Client: The target is valyl-tRNA synthetase from Betaproteobacteria: MNRAFLLAVTLAVSAPDVMAQEVSEGVKRACRSTADQTARTIAYAKRAKLDPASQVRKVADSWLEGVQTHMLLSASRADHLSEGELAALGYSYCVERRPTNVR
The starting nanobody, numbered sequentially along its chain, is: QVQLQESGGGLVQAGGSLRLSCAASGGLSGVKVMAWFRQAPGKAREFAAGIVLSVNSTDYEDSVKGRFTISRDNAKNTMYLQMNSLKPEDTAVYYCAALSITPDYSDGYEIPYFYWGKGTQVTVSS

The two are predicted to dock like this:
Amino acid sequence: MNRAFLLAVTLAVSAPDVMAQEVSEGVKRACRSTADQTARTIAYAKRAKLDPASQVRKVADSWLEGVQTHMLLSASRADHLSEGELAALGYSYCVERRPTNVR
Amino acid sequence: QVQLQESGGGLVQAGGSLRLSCAASGGLSGVKVMAWFRQAPGKAREFAAGIVLSVNSTDYEDSVKGRFTISRDNAKNTMYLQMNSLKPEDTAVYYCAALSITPDYSDGYEIPYFYWGKGTQVTVSS
């Protein structure tokens, strides 16, 4: 009685809530594209002595726009991040903050 | 406060394989990303492969996708890069990198820090 119930509960609880969704290839592609393009634009703006915020063209997606905003803030607080470092930071933020209700 | 040490580089024939290791030590609780970057002669250091630890998600630069595989052994705090079907254009110094985010703020913001290994040379001959 109790052992059968415990086994059924264990099977129902173990995996789906925490690790149900691997990051999809679509999310990886969106995050990689946004992070790389934003980092490239910020690096260009710094070399050209322009305001990076004025050069980043905001995308029409609230999640990906949030990534761009986070990258701009991070670049302003950590002046020595290279383009590649900033892209990696943006990518990680992007995949961590992905919408769960759409994916 | 993160220390990274690469190993496993060397000279290999085109079509061959190598496995790089990156041993991590120090203050690892803030580490969010582990990655491999590479720098070919006369070029900028560029991303090759990485893993976002919180979601266990891997990603690869297009030119290495399908040939390189990043993995880790959490018990040893070691990340690996298995490099297969190596080409002469893969010749570079390979750097292990870690992104750590630690609180250092007056307004509650976190500051990112990247830590780098010394690099390991990979040379792929024709």
């Amino acid at each position: 009685m109790n052992r059968a119930f415990l086994l059924a509960v264990t099977l129902a609880v173990s995996a789906p809530d925490v690790m149900a969704q691997e990051v999809s290839e679509g999310v990886k592609r969106a995050c990689r594209s946004t992070a790389d393009q934003t980092a490239r634009t910020i690096a260009y703006a710094k070399r050209a002595k322009l305001d990076p915020a004025s050069q980043v063209r905001k995308v029409a997606d609230s999640w990906l726009e949030g990534v761009q905003t986070h990258m701009l803030l991070s670049a302003s607080r950590a002046d020595h991040l290279s383009e590649g470092e900033l892209a990696a930071l943006g990518y990680s933020y992007c995949v961590e903050r992905r919408p769960t209700n759409v994916r | 406060q993160v220390q990274l040490q690469e190993s496993g580089g060397g000279l290999v024939q085109a079509g061959g394989s190598l496995r790089l290791s990156c041993a991590a030590s120090g203050g690892l609780s803030g580490v969010k990303v582990m990655a491999w970057f590479r720098q070919a002669p006369g070029k900028a250091r560029e991303f090759a492969a990485g893993i976002v630890l919180s979601v266990n998600s891997t990603d690869y630069e297009d030119s290495v996708k399908g040939r390189f595989t990043i993995s880790r052994d959490n018990a040893k705090n070691t990340m690996y890069l298995q490099m297969n079907s190596l080409k002469p254009e893969d010749t570079a110094v390979y750097y292990c990198a870690a992104l750590s985010i630690t609180p250092d703020y007056s307004d509650g913001y976190e500051i990112p820090y990247f830590y780098w290994g010394k690099g390991t040379q990979v040379t792929v001959s024709s």

Consultant: Every structure and binding outcome here is a computed prediction, not a measurement.

Client: What happens with glutamate in place of the nanobody's Val52, leucine in place of Thr58 and isoleucine in place of Phe114?

Consultant: Predicted affinity decreases sharply, and no reliable pose emerges. In CDR2, Val52 sits against the target's Tyr91, Ser92, Val95 and Glu96, so glutamate there may clash in charge with Glu96. Thr58's backbone bond to target Lys28 and Phe114's packing from CDR3 could also suffer.

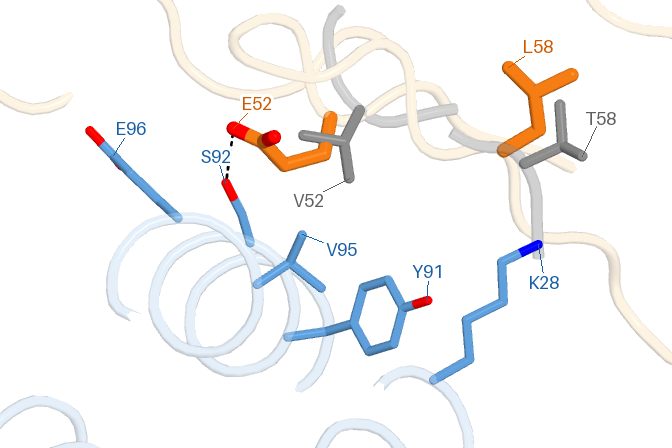
Glu52 and Leu58 near target Lys28, Tyr91 and Glu96, with old side chains gray, new ones orange and the target blue. These views use one predicted model apiece and draw its polar contacts as dashes; the text goes by what most predictions agree on, which may be fewer bonds.

Client: And aspartate in place of Ser57, tryptophan in place of Leu99 and tyrosine in place of Phe114?

Consultant: A large predicted loss, with no dependable pose. Ser57 in CDR2 originally touches target Val23, while Leu99 and Phe114 in CDR3 cover the helix bearing Glu85, Ala88 and Leu89. Added bulk or polarity may fit these patches poorly.

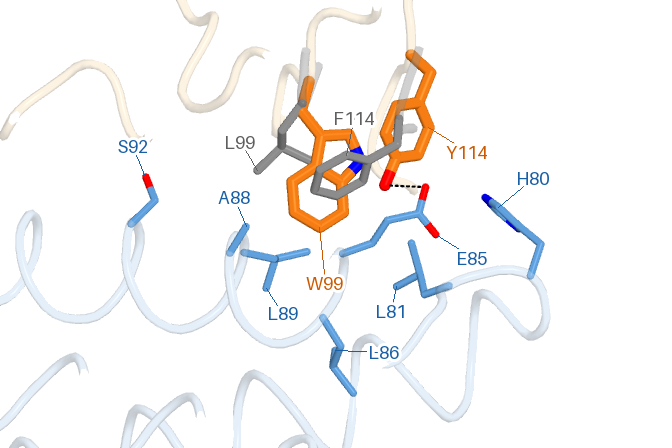
Tyr114 and Trp99 beside target Glu85, Ala88 and Leu89.

Client: What about tyrosine in place of Val55 and leucine in place of Tyr109?

Consultant: The nanobody is much less likely to bind, by the model, which cannot place it confidently. Val55 normally meets target Val23, and Tyr109 meets Leu73 and Arg77. A large ring at 55 may crowd the site, though either replacement could be responsible.

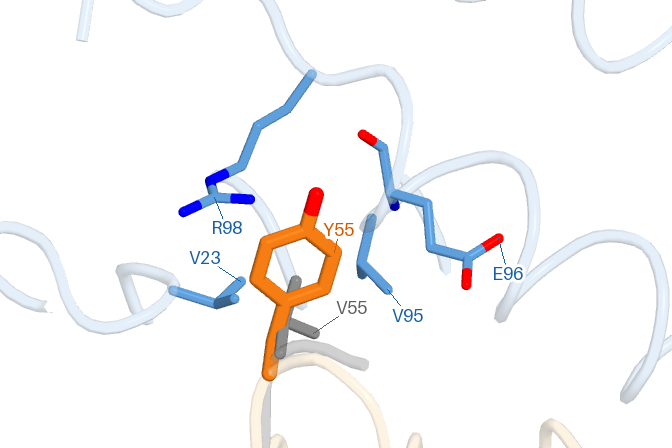
Tyr55 laid onto the earlier pose, near target Val23, Val95 and Arg98.

Client: Leucine in place of Ser54, with aspartate in place of Pro112?

Consultant: Predicted affinity decreases steeply, and the pose is uncertain. Leucine cannot make Ser54's hydrogen bond to target Glu96, and aspartate brings a charge to where Pro112 rests on the target's nonpolar Ala78 and Leu89.

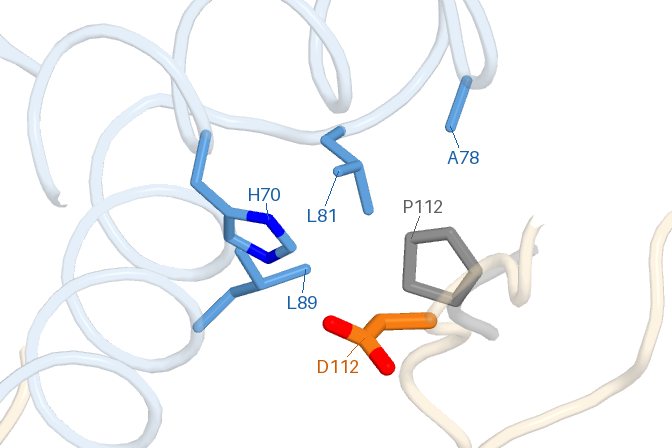
Asp112 laid onto the earlier pose, near target Ala78, Leu81 and Leu89.

Client: How does leucine in place of Ser57 fare with alanine in place of Thr58?

Consultant: It gives a large predicted loss. CDR2 picks up contacts with target Ala20 and Gln21, but position 58 gives up its backbone bond to Lys28. The nanobody's Phe37 and Val55 also leave target Gly84 and Val23. The new contacts apparently do not compensate.

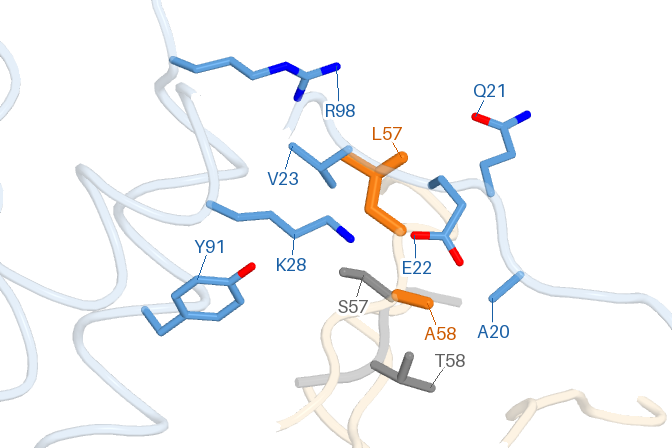
Leu57 and Ala58 near target Gln21, Val23 and Lys28.

Client: Take aspartate in place of Asn56, proline in place of Tyr105 and glycine in place of Tyr109.

Consultant: Predicted affinity increases, making this the running best. Positions 56 and 105 have no lasting target contact, before or after. Gly109 gives up tyrosine's packing and only grazes target Arg77, while the nanobody's Asp104 gains a salt bridge to that arginine. CDR3 may be better arranged for charge pairing, but no single replacement can take the credit.

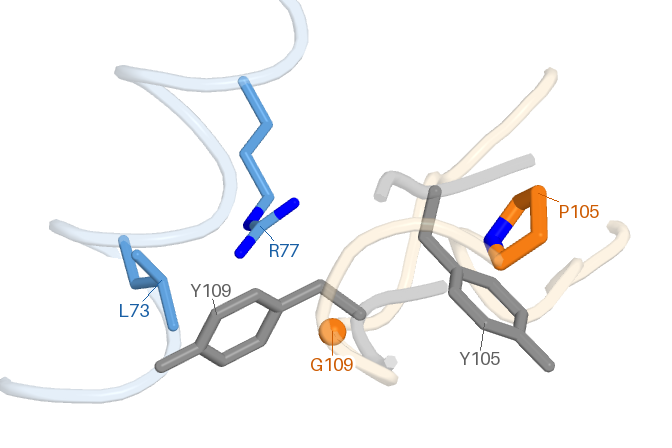
Gly109 and Pro105 with target Leu73 and Arg77.

Client: On that design, what about alanine in place of Val55 and leucine in place of Phe114?

Consultant: By the model, binding becomes far less likely, with no trustworthy pose. Both side chains shrink, which may weaken packing on target Val23 and Glu85 at the same time.

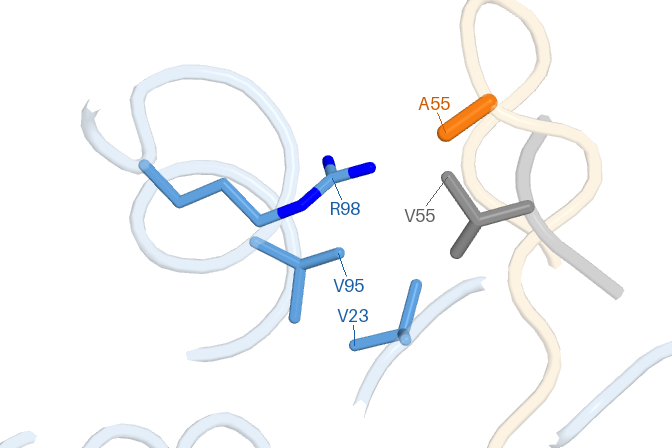
Ala55 near target Val23, Val95 and Arg98.

Client: Isoleucine in place of Asp59, glutamine in place of Asp107 and glutamate in place of Gly109?

Consultant: That step brings a heavy predicted loss. Ile59 in CDR2 still touches target Arg32 and Tyr91 but cannot keep the salt bridge to Arg32. In CDR3, positions 104 and 107 both lose their bridges to target Arg77, and Glu109 supplies no substitute. The missing charge pairs are a likely cause.

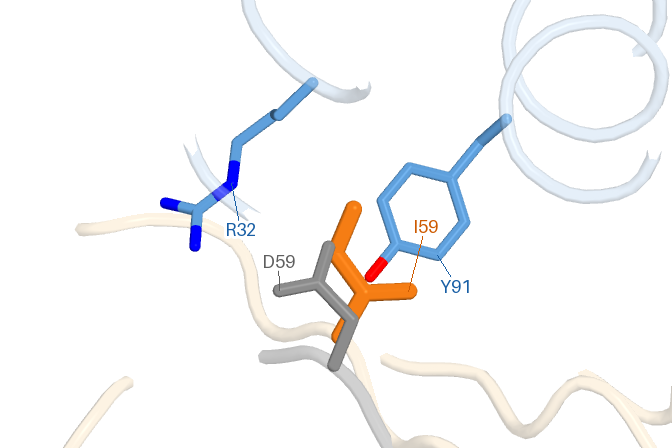
Ile59 beside target Arg32 and Tyr91.

Client: What follows from isoleucine in place of Pro103 and lysine in place of Tyr113?

Consultant: A predicted gain, and both carry forward in the running best. Neither CDR3 position holds a steady target contact, before or after. Neighboring Phe114 now reaches target Leu81, so the benefit may come indirectly through loop shape.

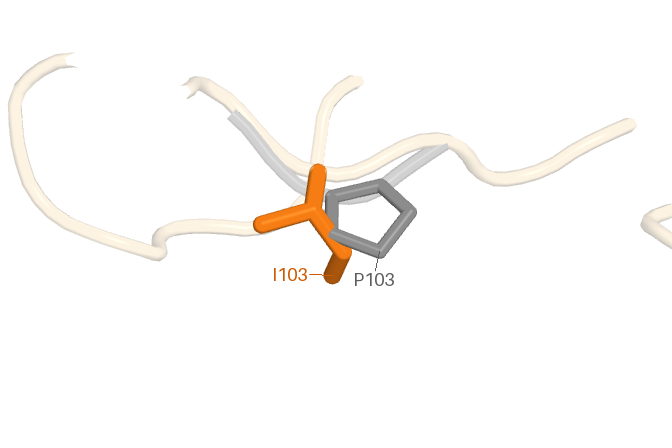
Ile103, with no target residue close enough to draw.

Client: Phenylalanine in place of Asp104, and arginine in place of Glu110?

Consultant: Predicted affinity decreases greatly. Phe104 loses the salt bridge to target Arg77, and Asp107's bridge goes too. Arg110 brushes Arg77, putting a positive charge where there was a negative one. This patch seems to prefer an acidic CDR3.

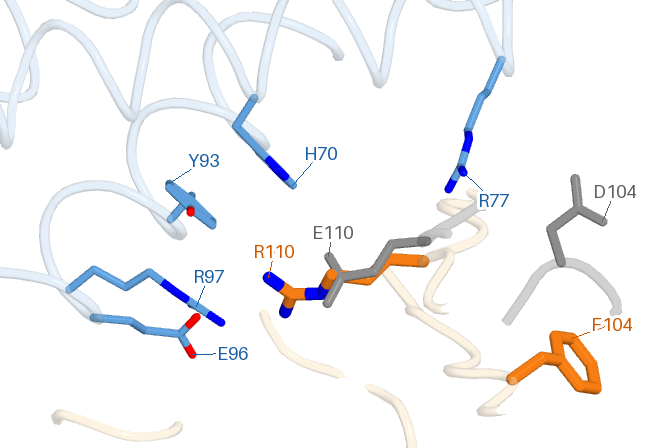
Arg110 and Phe104 with target His70 and Arg77.

Client: Isoleucine in place of Leu99, with valine in place of Phe114?

Consultant: Predicted affinity is essentially unchanged, and the running best stays. Val114 keeps target Glu85 but loses Leu81 and Ala88. Ile99 holds Leu89 and adds Glu85, while the nanobody's Phe37, Phe47 and Ile101 gain contacts on the same helix. The redistributed packing may offset the missing ring.

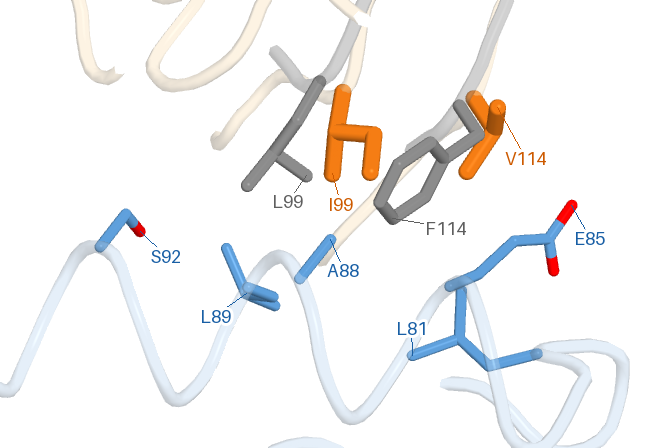
Val114 and Ile99 near target Leu81, Glu85, Ala88 and Leu89.

Client: Suppose threonine goes in place of Val55, and tyrosine in place of Lys113.

Consultant: The model makes that design much less likely to bind. The more polar Thr55 only skims target Val23. Restoring Tyr113 adds no contact, and Phe114 loses target Leu81, consistent with position 113 influencing its neighbor.

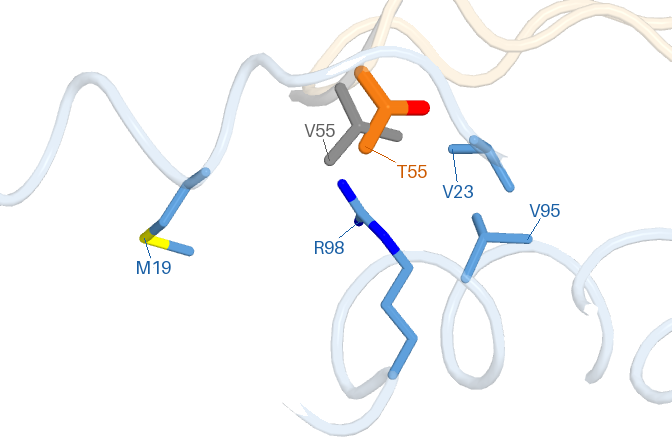
Thr55 near target Val23, Val95 and Arg98.

Client: Isoleucine in place of Val33, arginine in place of Val52 and phenylalanine in place of Ser54?

Consultant: The predicted loss is large. Ile33 in CDR1 settles on target Ser92, but Arg52 retains only Val95 of valine's partners, and Phe54 loses the hydrogen bond to Glu96. CDR2 also leaves target Val23, suggesting that the bulkier loop no longer seats well.

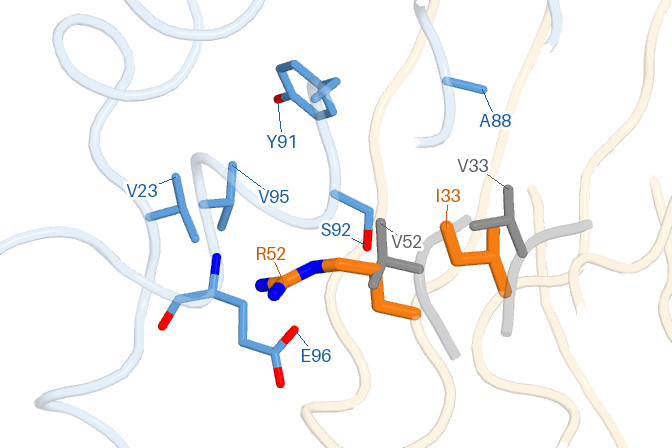
Arg52 and Ile33 near target Tyr91, Ser92, Val95 and Glu96.

Client: And tyrosine in place of Val33, alone?

Consultant: Predicted affinity increases, and this becomes the running best. Valine hardly reaches target Ala88 and Ser92, whereas tyrosine lies against both and Tyr91. The nanobody's Phe114 also gains target Leu89. Some CDR2 packing is lost, including Val55's on target Val23, but the ring seems to fill spare room along the helix.

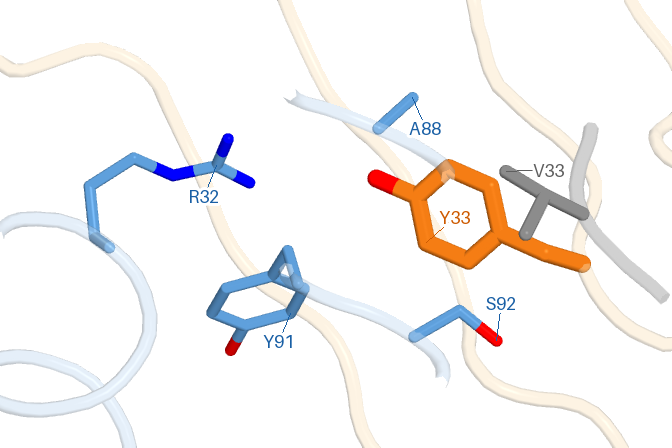
Tyr33 beside target Ala88, Tyr91 and Ser92.

Client: Alanine in place of Val55, proline in place of Asp59 and leucine in place of Phe114?

Consultant: Binding is far less likely, by the model, and no convincing pose appears. The replacements at 55 and 114 repeat an earlier unfavorable pair. Proline additionally removes the charge that pairs with target Arg32 and may distort the backbone.

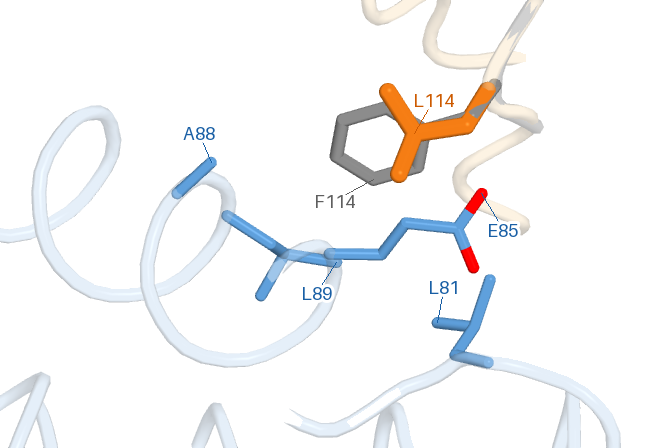
Leu114 laid onto the earlier pose, near target Leu81, Glu85, Ala88 and Leu89.

Client: Glycine in place of Val52, glutamate in place of Asp107 and threonine in place of Gly109?

Consultant: Predicted affinity decreases markedly. Glu107 preserves the bridge to target Arg77, and Thr109 grazes it as glycine does. Gly52, however, loses target Tyr91, Val95 and Glu96, and framework Lys65 loses its salt bridge to target Glu25. The emptied space at 52 is a plausible cause.

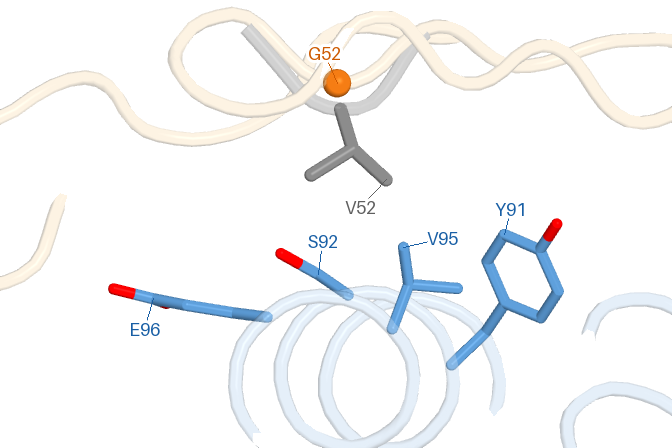
Gly52 near target Tyr91, Val95 and Glu96.

Client: What about glutamate in place of Ser57 and isoleucine in place of Asp59?

Consultant: This step is a predicted loss. Glu57 forms salt bridges with target Arg98 and Arg103, but Ile59 gives up the one with Arg32. The pose shifts, and the nanobody's Tyr33 and Val52 come off target Tyr91, which may outweigh the new pairs.

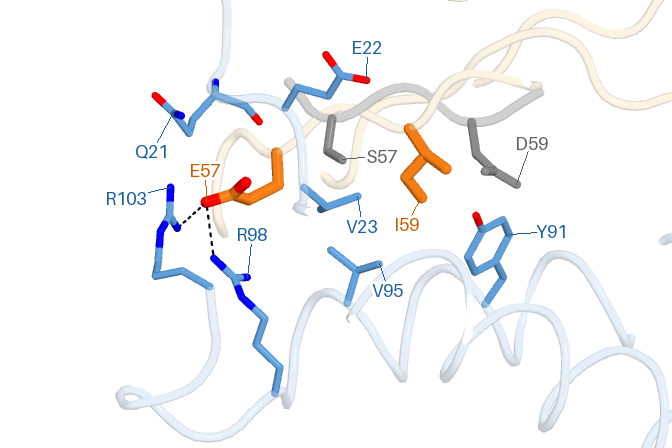
Glu57 and Ile59 near target Tyr91, Arg98 and Arg103.

Client: Glutamine in place of Ser57, by itself?

Consultant: Predicted affinity decreases. Gln57 adds contacts with target Glu22 and Val95 and a hydrogen bond to Val23's backbone. Yet Tyr33 loses target Tyr91, and Val52 trades Glu96 for Ser92. A longer side chain here seems to disturb the packing nearby.

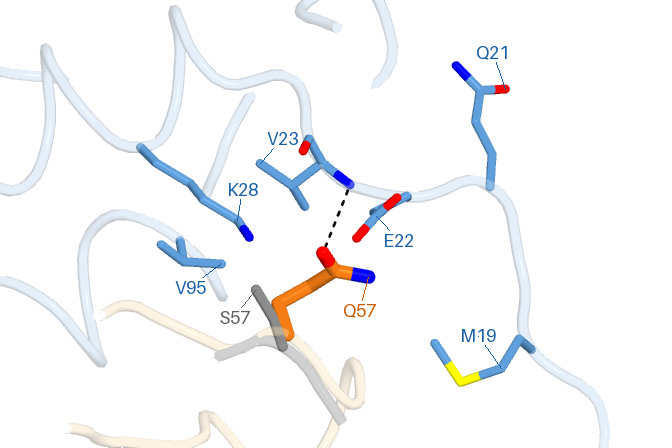
Gln57 beside target Glu22, Val23 and Val95.

Client: Valine in place of Ile101, tyrosine in place of Ser106 and phenylalanine in place of Pro112?

Consultant: The nanobody is less likely to bind, by the model. Positions 101 and 106 make no sustained target contact either way. Phe112 keeps target Leu89 but swaps Ala78 for Ser74. Proline may shape CDR3 better, though the contacts do not settle the cause.

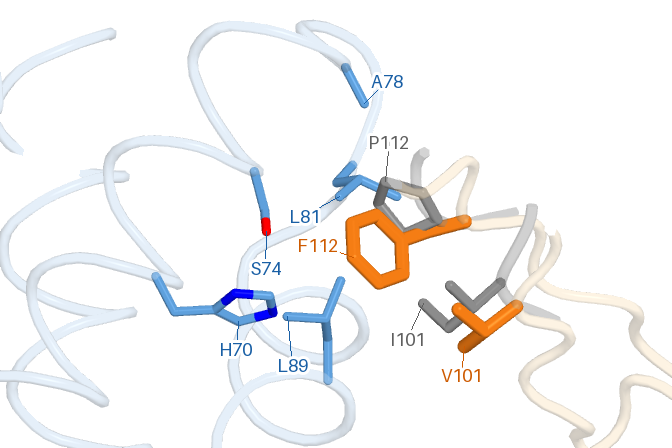
Phe112 and Val101 with target Ser74, Ala78 and Leu89.

Client: Which design is best overall?

Consultant: The one carrying Tyr33, Asp56, Ile103, Pro105, Gly109 and Lys113, with a confidently modelled interface and a large predicted gain over the start: QVQLQESGGGLVQAGGSLRLSCAASGGLSGVKYMAWFRQAPGKAREFAAGIVLSVDSTDYEDSVKGRFTISRDNAKNTMYLQMNSLKPEDTAVYYCAALSITIDPSDGGEIPKFYWGKGTQVTVSS

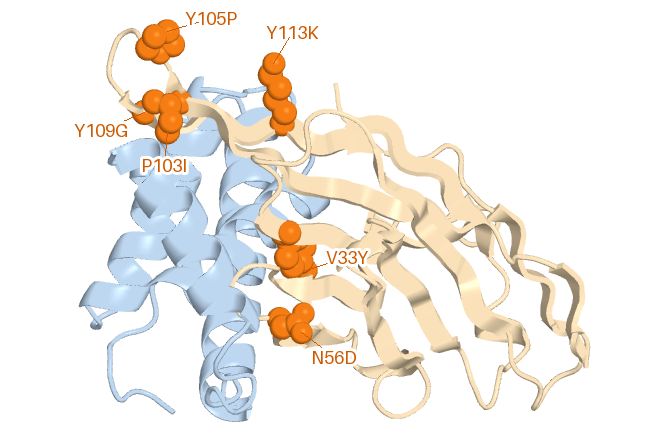
The final complex, with the target pale blue, the nanobody pale orange and changed side chains as orange spheres.

Client: So what does this target want from a binder?

Consultant: The predictions favor close packing along the target helix from Gly84 to Glu96. On the nanobody, that means tyrosine at 33, the only gain traced to a single replacement, compact valine at 52, and nonpolar residues at 99, 112 and 114. Framework Phe37 and Trp116 add to that face, and Ser54 hydrogen-bonds to target Glu96.

They also favor matched charges: Asp59 for target Arg32, Asp104 and Asp107 for Arg77, and Lys65 for Glu25, with position 58's backbone bonded to Lys28.

They disfavor removing those acids, lengthening Ser57, or replacing Val52, Ser54 or Val55, although most of that evidence comes from combined replacements. Extra contacts near the target's Val23 bring no predicted benefit when they come at the expense of packing on the helix.